# Fitting a minibinder to an Mrr-like domain

How do you cover a patch of hydrophobic side chains when charges, hydroxyls and exposed backbone lie all around it? Any polar group that loses its water needs a new partner. That is the problem posed by our target, an alphaproteobacterial restriction system protein containing an Mrr-like N-terminal domain.

Here is the target: MAKTSERELGLAVMQVLASRSEHKAHVRTLIKNVPNYVTLTDDDRNQSATRPNEEVWEQRVRNLKSHHKSDGNVIKDGYVEHAGRGMYKLTDVGVLHLRSKGLL

And here is our starting minibinder, 77 residues long: MARRFTRPLTPEEYERMARRAERVLRRLRRSKDPKLQRAYRYLRAAYREFRAAGPSDLEVINFLSRALERYERLLAQ

All structures here are computed, and each effect on binding is a judgment drawn from a model's rating of the interface, not a measurement.

At each step we mutate the template, meaning the best design so far. The binder residues we discuss lie between positions 38 and 68, mostly on helices 2 and 3; those numbered 75 or higher belong to the target.

## The middle of helix 2

We begin with A46H, at a binder alanine that only grazes the target's Val93. The mutation is predicted to be very damaging. No reliable bound arrangement emerges, perhaps because the ring needs more room than a methyl.

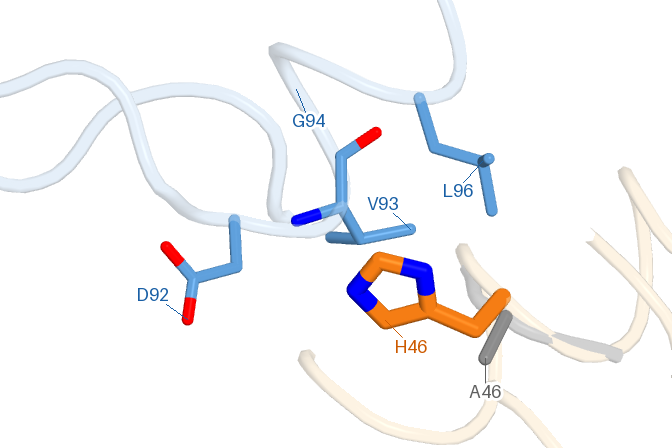
A46H is laid onto the earlier pose, with the old side chain gray, the new one orange, and target Asp92, Val93, Gly94 and Leu96 blue. Throughout, dashed lines are the polar contacts of just the one model drawn; the text counts only contacts that most of the models share.

A46P replaces the same alanine beside Val93, and the modelled interface deteriorates sharply. The binder has no convincing placement, plausibly because proline disrupts the helix's backbone hydrogen bonds.

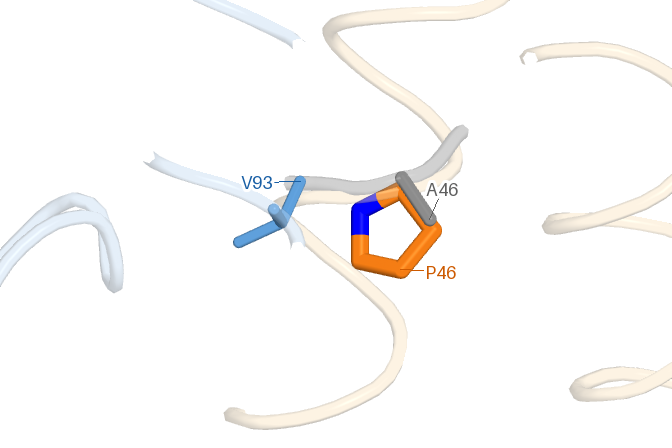
A46P is shown beside target Val93.

Next door, A45T changes a binder methyl that rests against target Tyr79 and Val93. This is expected to hurt badly. The docking becomes uncertain, suggesting that even threonine's small branch is hard to accommodate.

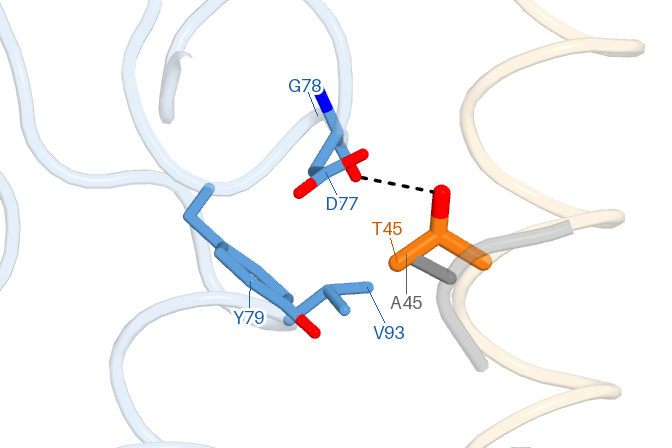
A45T appears with target Asp77, Gly78, Tyr79 and Val93.

## Where helices 2 and 3 meet the target

Now we pair A45L with E59R. Ala45 meets Tyr79 and Val93, while Glu59, on helix 3, lies against target Leu96 and forms a salt bridge with Arg99. The pair is predicted to be severely damaging. With no dependable complex to inspect, we can suspect both crowding by leucine and repulsion between arginines.

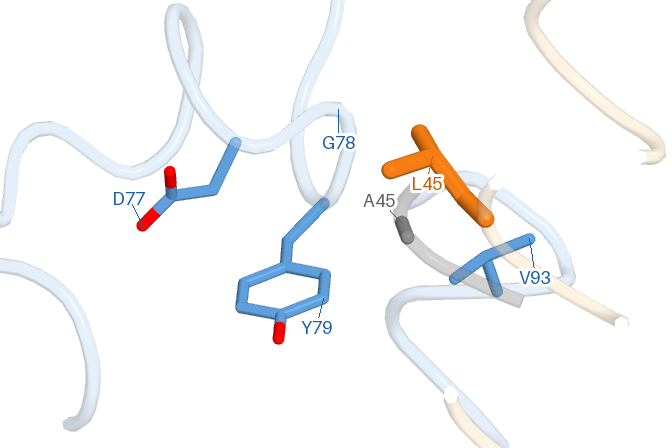
A45L faces target Asp77, Gly78, Tyr79 and Val93.

A45V and E59N alter those same contacts with a smaller hydrophobe and a neutral amide. The modelled interface deteriorates greatly, leaving no trustworthy pose. Valine branches like threonine and asparagine cannot form a salt bridge, so either could be responsible.

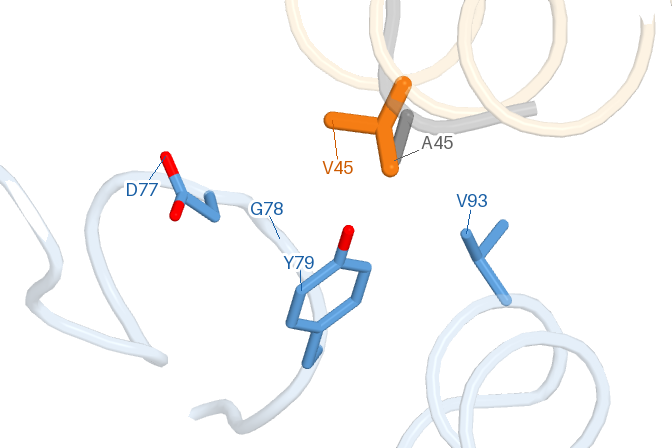
A45V is drawn near target Tyr79 and Val93.

Consider E49Q with F63Y. Binder Glu49 hydrogen-bonds to Tyr79, His97 and Ser100 and leans on Leu96 and His97; Phe63 covers Asp92, Val93 and Leu96. These mutations are expected to hurt a great deal, and the model cannot place the binder with confidence. The network may need glutamate's charge, or tyrosine's hydroxyl may fit poorly.

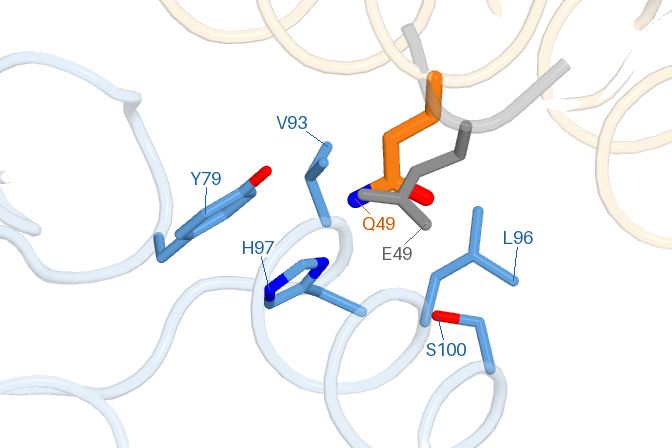
E49Q sits among target Tyr79, Leu96, His97 and Ser100.

R41P and E49M change that same glutamate and a binder arginine that skims the target from Ile75 to Gly78. The prediction is heavy damage, with no settled binding mode. Methionine cannot replace glutamate's hydrogen bonds, and proline may also distort helix 2.

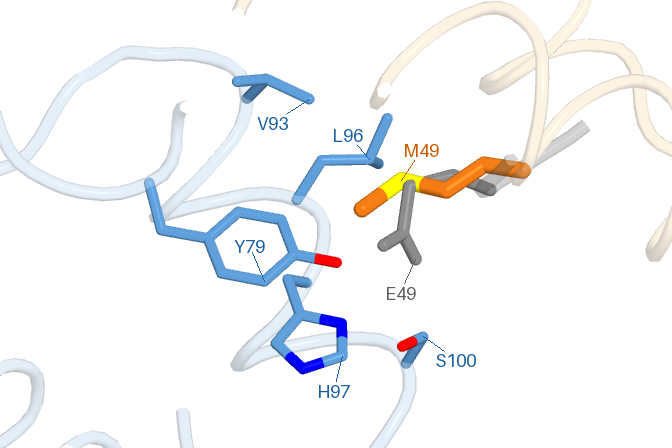
E49M is shown with target Tyr79, His97 and Ser100.

A45K with F63L replaces two of Val93's partners, the methyl by Tyr79 and the ring over Asp92 and Leu96. The modelled interface deteriorates drastically. No credible complex forms, possibly because lysine puts charge in a tight space or leucine covers too little surface.

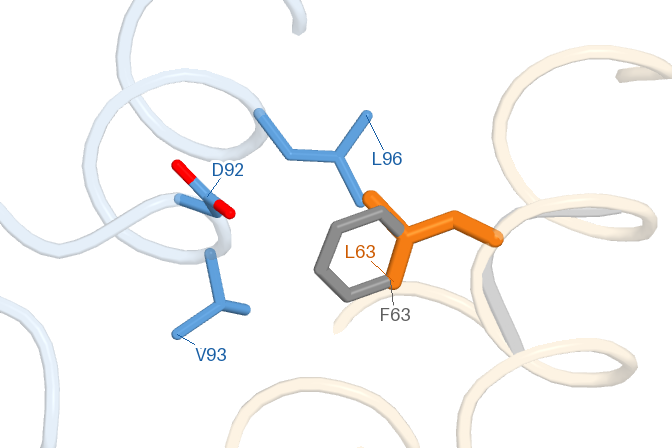
F63L is laid onto the earlier pose beside target Asp92, Val93 and Leu96.

## Around the target's Val93

A46E returns to the binder alanine at the edge of Val93. It is predicted to be strongly damaging, and the pose is unresolved. Extra bulk or a partly buried charge could explain that.

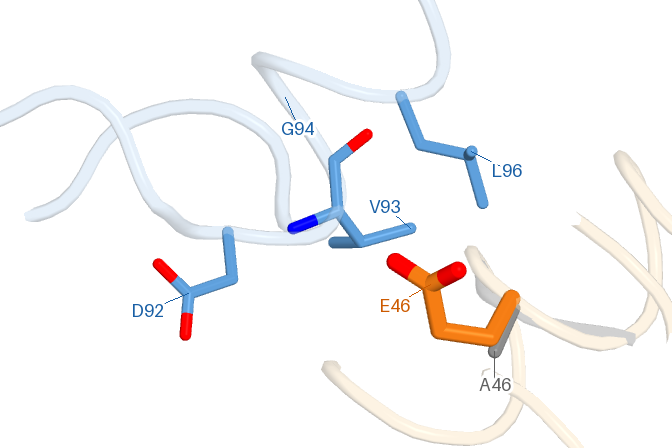
A46E is superimposed on the earlier pose near target Asp92, Val93, Gly94 and Leu96.

Next come Y42R and A45W. Binder Tyr42 brushes Thr91 and Val93, and Ala45 nestles against Tyr79 and Val93. Together they are expected to hurt, plainly though less than the earlier mutations. Trp45 lies against Asp77, Gly78 and Val93, while Arg42 just reaches Glu81. Binder Arg48 gains packing against Asp77 but loses its hydrogen bond to Tyr79, Arg44 loses its bond to Lys76's backbone, and Glu49 leaves Leu96. The large indole may be displacing its neighbors.

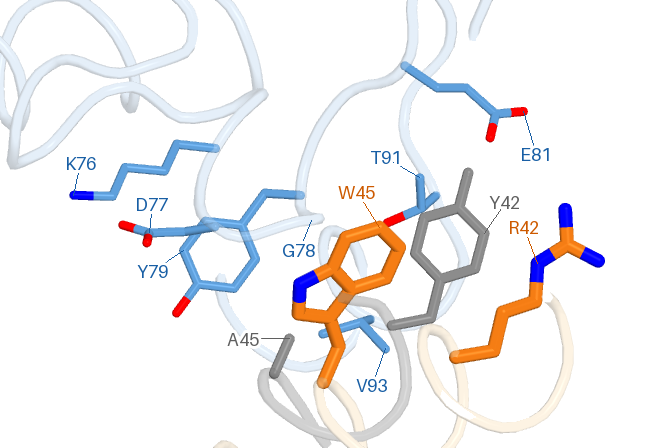
A45W and Y42R appear with target Asp77, Gly78, Tyr79, Glu81 and Val93.

R41L and A45N replace the arginine skirting Ile75 to Gly78 and the methyl facing Tyr79 and Val93. Here the modelled interface deteriorates severely, with no clear docking. The two effects cannot be separated, but every larger residue tried at position 45 has accompanied a loss, which suggests limited space.

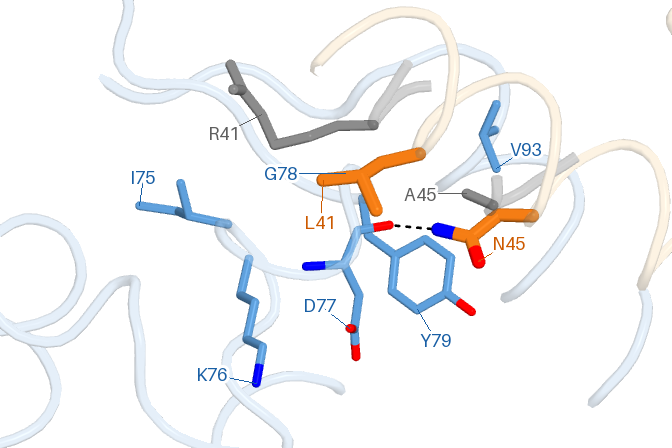
A45N and R41L are drawn with target Ile75 through Tyr79, and Val93.

With A46F and E49S, we change Ala46's light touch on Val93 and Glu49's bonds to Tyr79, His97 and Ser100. This is predicted to be highly damaging. The binder's position becomes unreliable; phenylalanine may crowd the site, and serine may be too short to reach glutamate's partners.

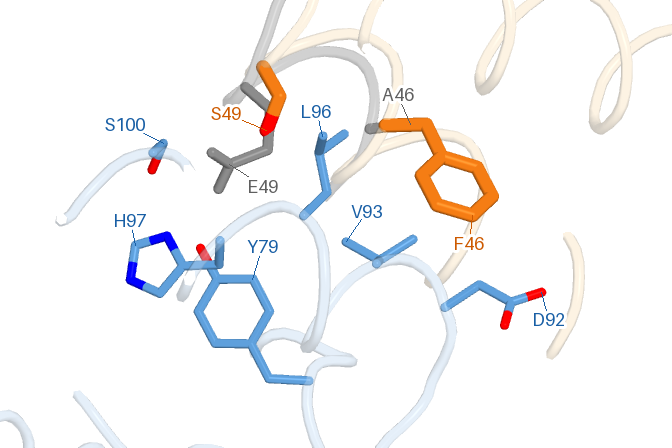
E49S and A46F face target Tyr79, Val93, His97 and Ser100.

Y42T and F63N exchange two binder aromatics, one glancing off Thr91 and Val93, the other spread over Asp92, Val93 and Leu96. The combination is expected to hurt greatly, and no firm pose remains. Losing Phe63's hydrophobic cover is a plausible cause, though this step does not isolate it.

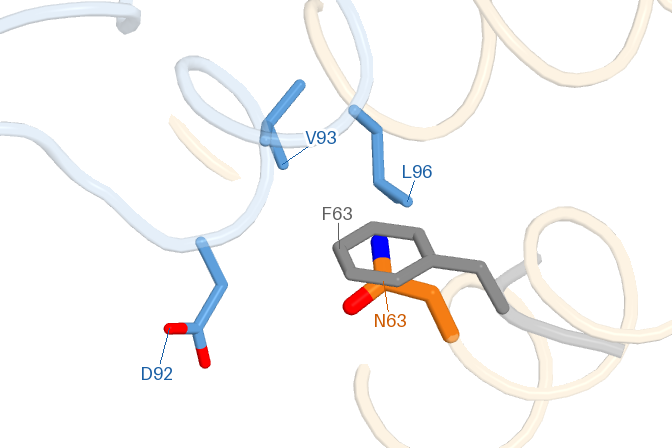
F63N is shown against target Asp92, Val93 and Leu96.

## Helix 3 and the rim of the site

V60A shortens a binder valine that presses on target Leu96. The modelled interface improves, and this design becomes the template. Ala60 now hardly meets Leu96, and Arg48 loses its hydrogen bond to Asp77's backbone, so the contacts do not explain the gain.

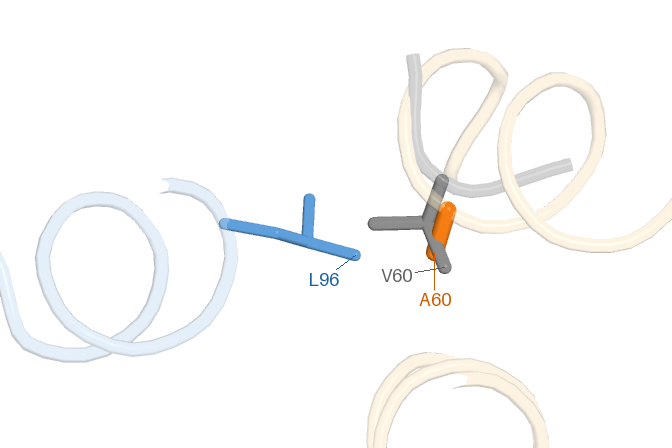
V60A appears beside target Leu96.

I61V trims a helix 3 residue with no consistent target contact. It is predicted to be tolerated, with essentially no change, so we keep the template as it is. Valine makes no lasting contact either.

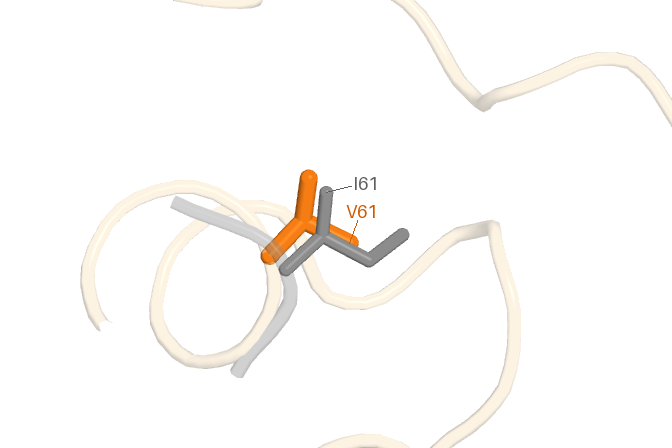
I61V is shown with no target residue close enough to draw.

Now I61V comes with Y42I. In this template, binder Tyr42 hydrogen-bonds to Glu81 and rests on Thr91, while Ile61 still has no regular partner. The pair is predicted to be advantageous, and both are carried forward. Ile42 contacts Thr91 and Val93, binder Arg38 gains contact with Glu81, and Val61 stays off the interface. Since I61V alone was neutral, isoleucine's hydrophobic fit is the likelier cause.

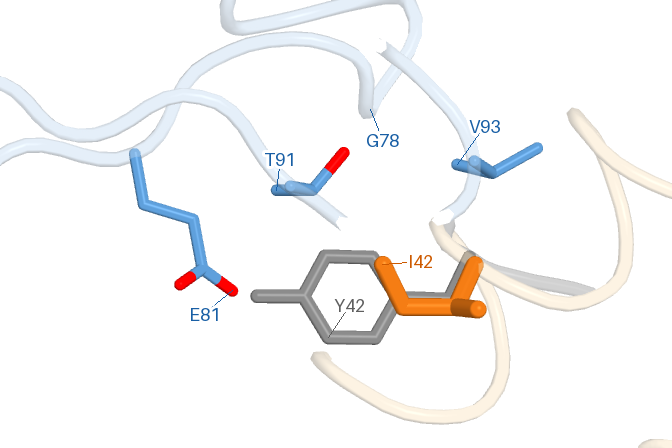
Y42I is drawn with target Gly78, Glu81, Thr91 and Val93.

## Away from the contact surface

D57G, in a binder loop, is combined with L68I in helix 3; neither original residue steadily touches the target. They are expected to help, and both join the template. The new residues make no steady contacts either. An effect on the binder's own shape is possible, but we cannot assign it to either mutation.

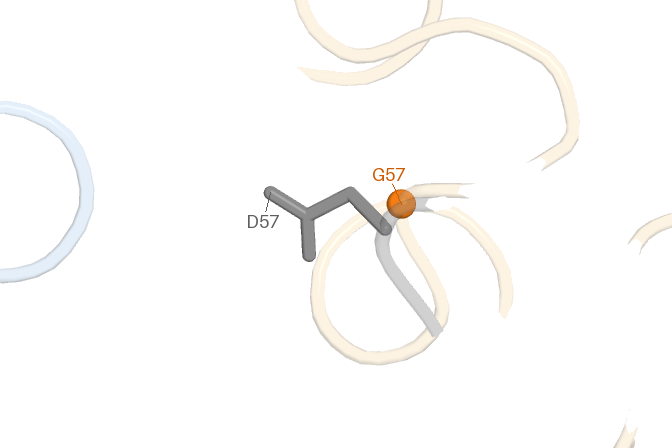
D57G is shown with no target residue within drawing range.

## Helix 2 beside Asp77 and Tyr79

Take A46L with R48Y. Binder Ala46 grazes Val93, while Arg48 now lies along Asp77 and hydrogen-bonds to its backbone and to Tyr79. The modelled interface deteriorates steeply, so the template stands. No reliable complex emerges; leucine may be too large, and tyrosine probably cannot reproduce arginine's hydrogen bonds.

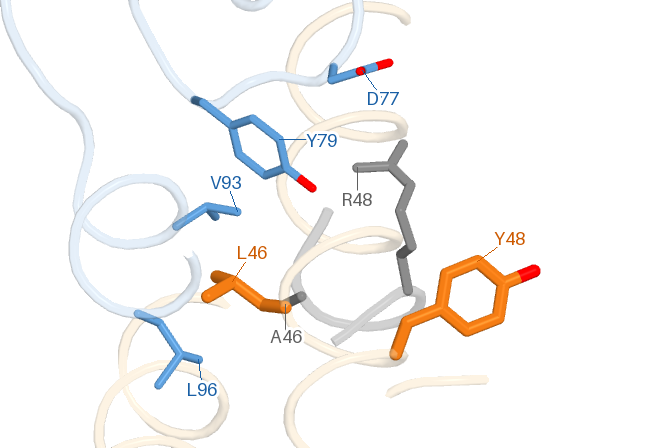
A46L and R48Y appear with target Asp77, Tyr79, Val93 and Leu96.

## The whole interface

The best design carries Y42I, D57G, V60A, I61V and L68I. Its interface is confidently modelled and predicted to be far better than the starting one.

Its sequence is: MARRFTRPLTPEEYERMARRAERVLRRLRRSKDPKLQRAYRILRAAYREFRAAGPSGLEAVNFLSRAIERYERLLAQ

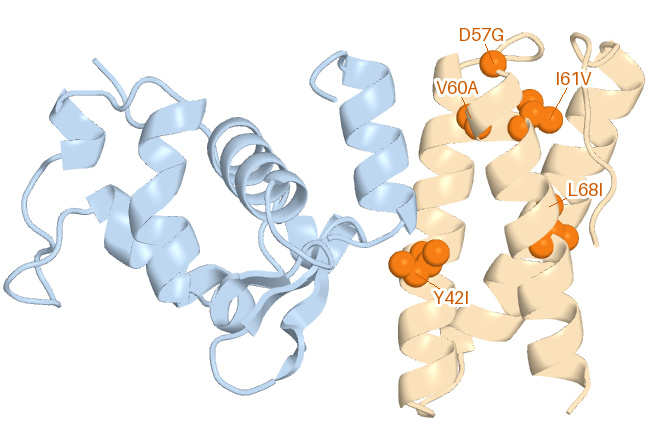
The final complex shows the target in pale blue and the binder in pale orange, with side chains that differ from the start as orange spheres.

So what does this target want? At the center, the predictions favor alanine at binder positions 45 and 46, apparently letting helix 2 approach Val93 closely. They favor hydrophobic cover on either side, with Ile42 against Thr91 and Val93, and Phe63 over Asp92, Val93 and Leu96. At position 60, alanine is preferred to valine.

Around that center, the favored design matches the target's polar groups. Glu49 bonds to Tyr79, His97 and Ser100; Arg44 to Lys76's backbone; and Arg48 to Asp77's backbone and Tyr79. Salt bridges join Arg38 to Glu81 and Glu59 to Arg99.

The predictions argue against larger side chains at 45 and 46, and against proline in helix 2. They also discourage replacing Arg48, Glu49, Glu59 or Phe63, although that advice is less certain because each was changed only alongside another mutation.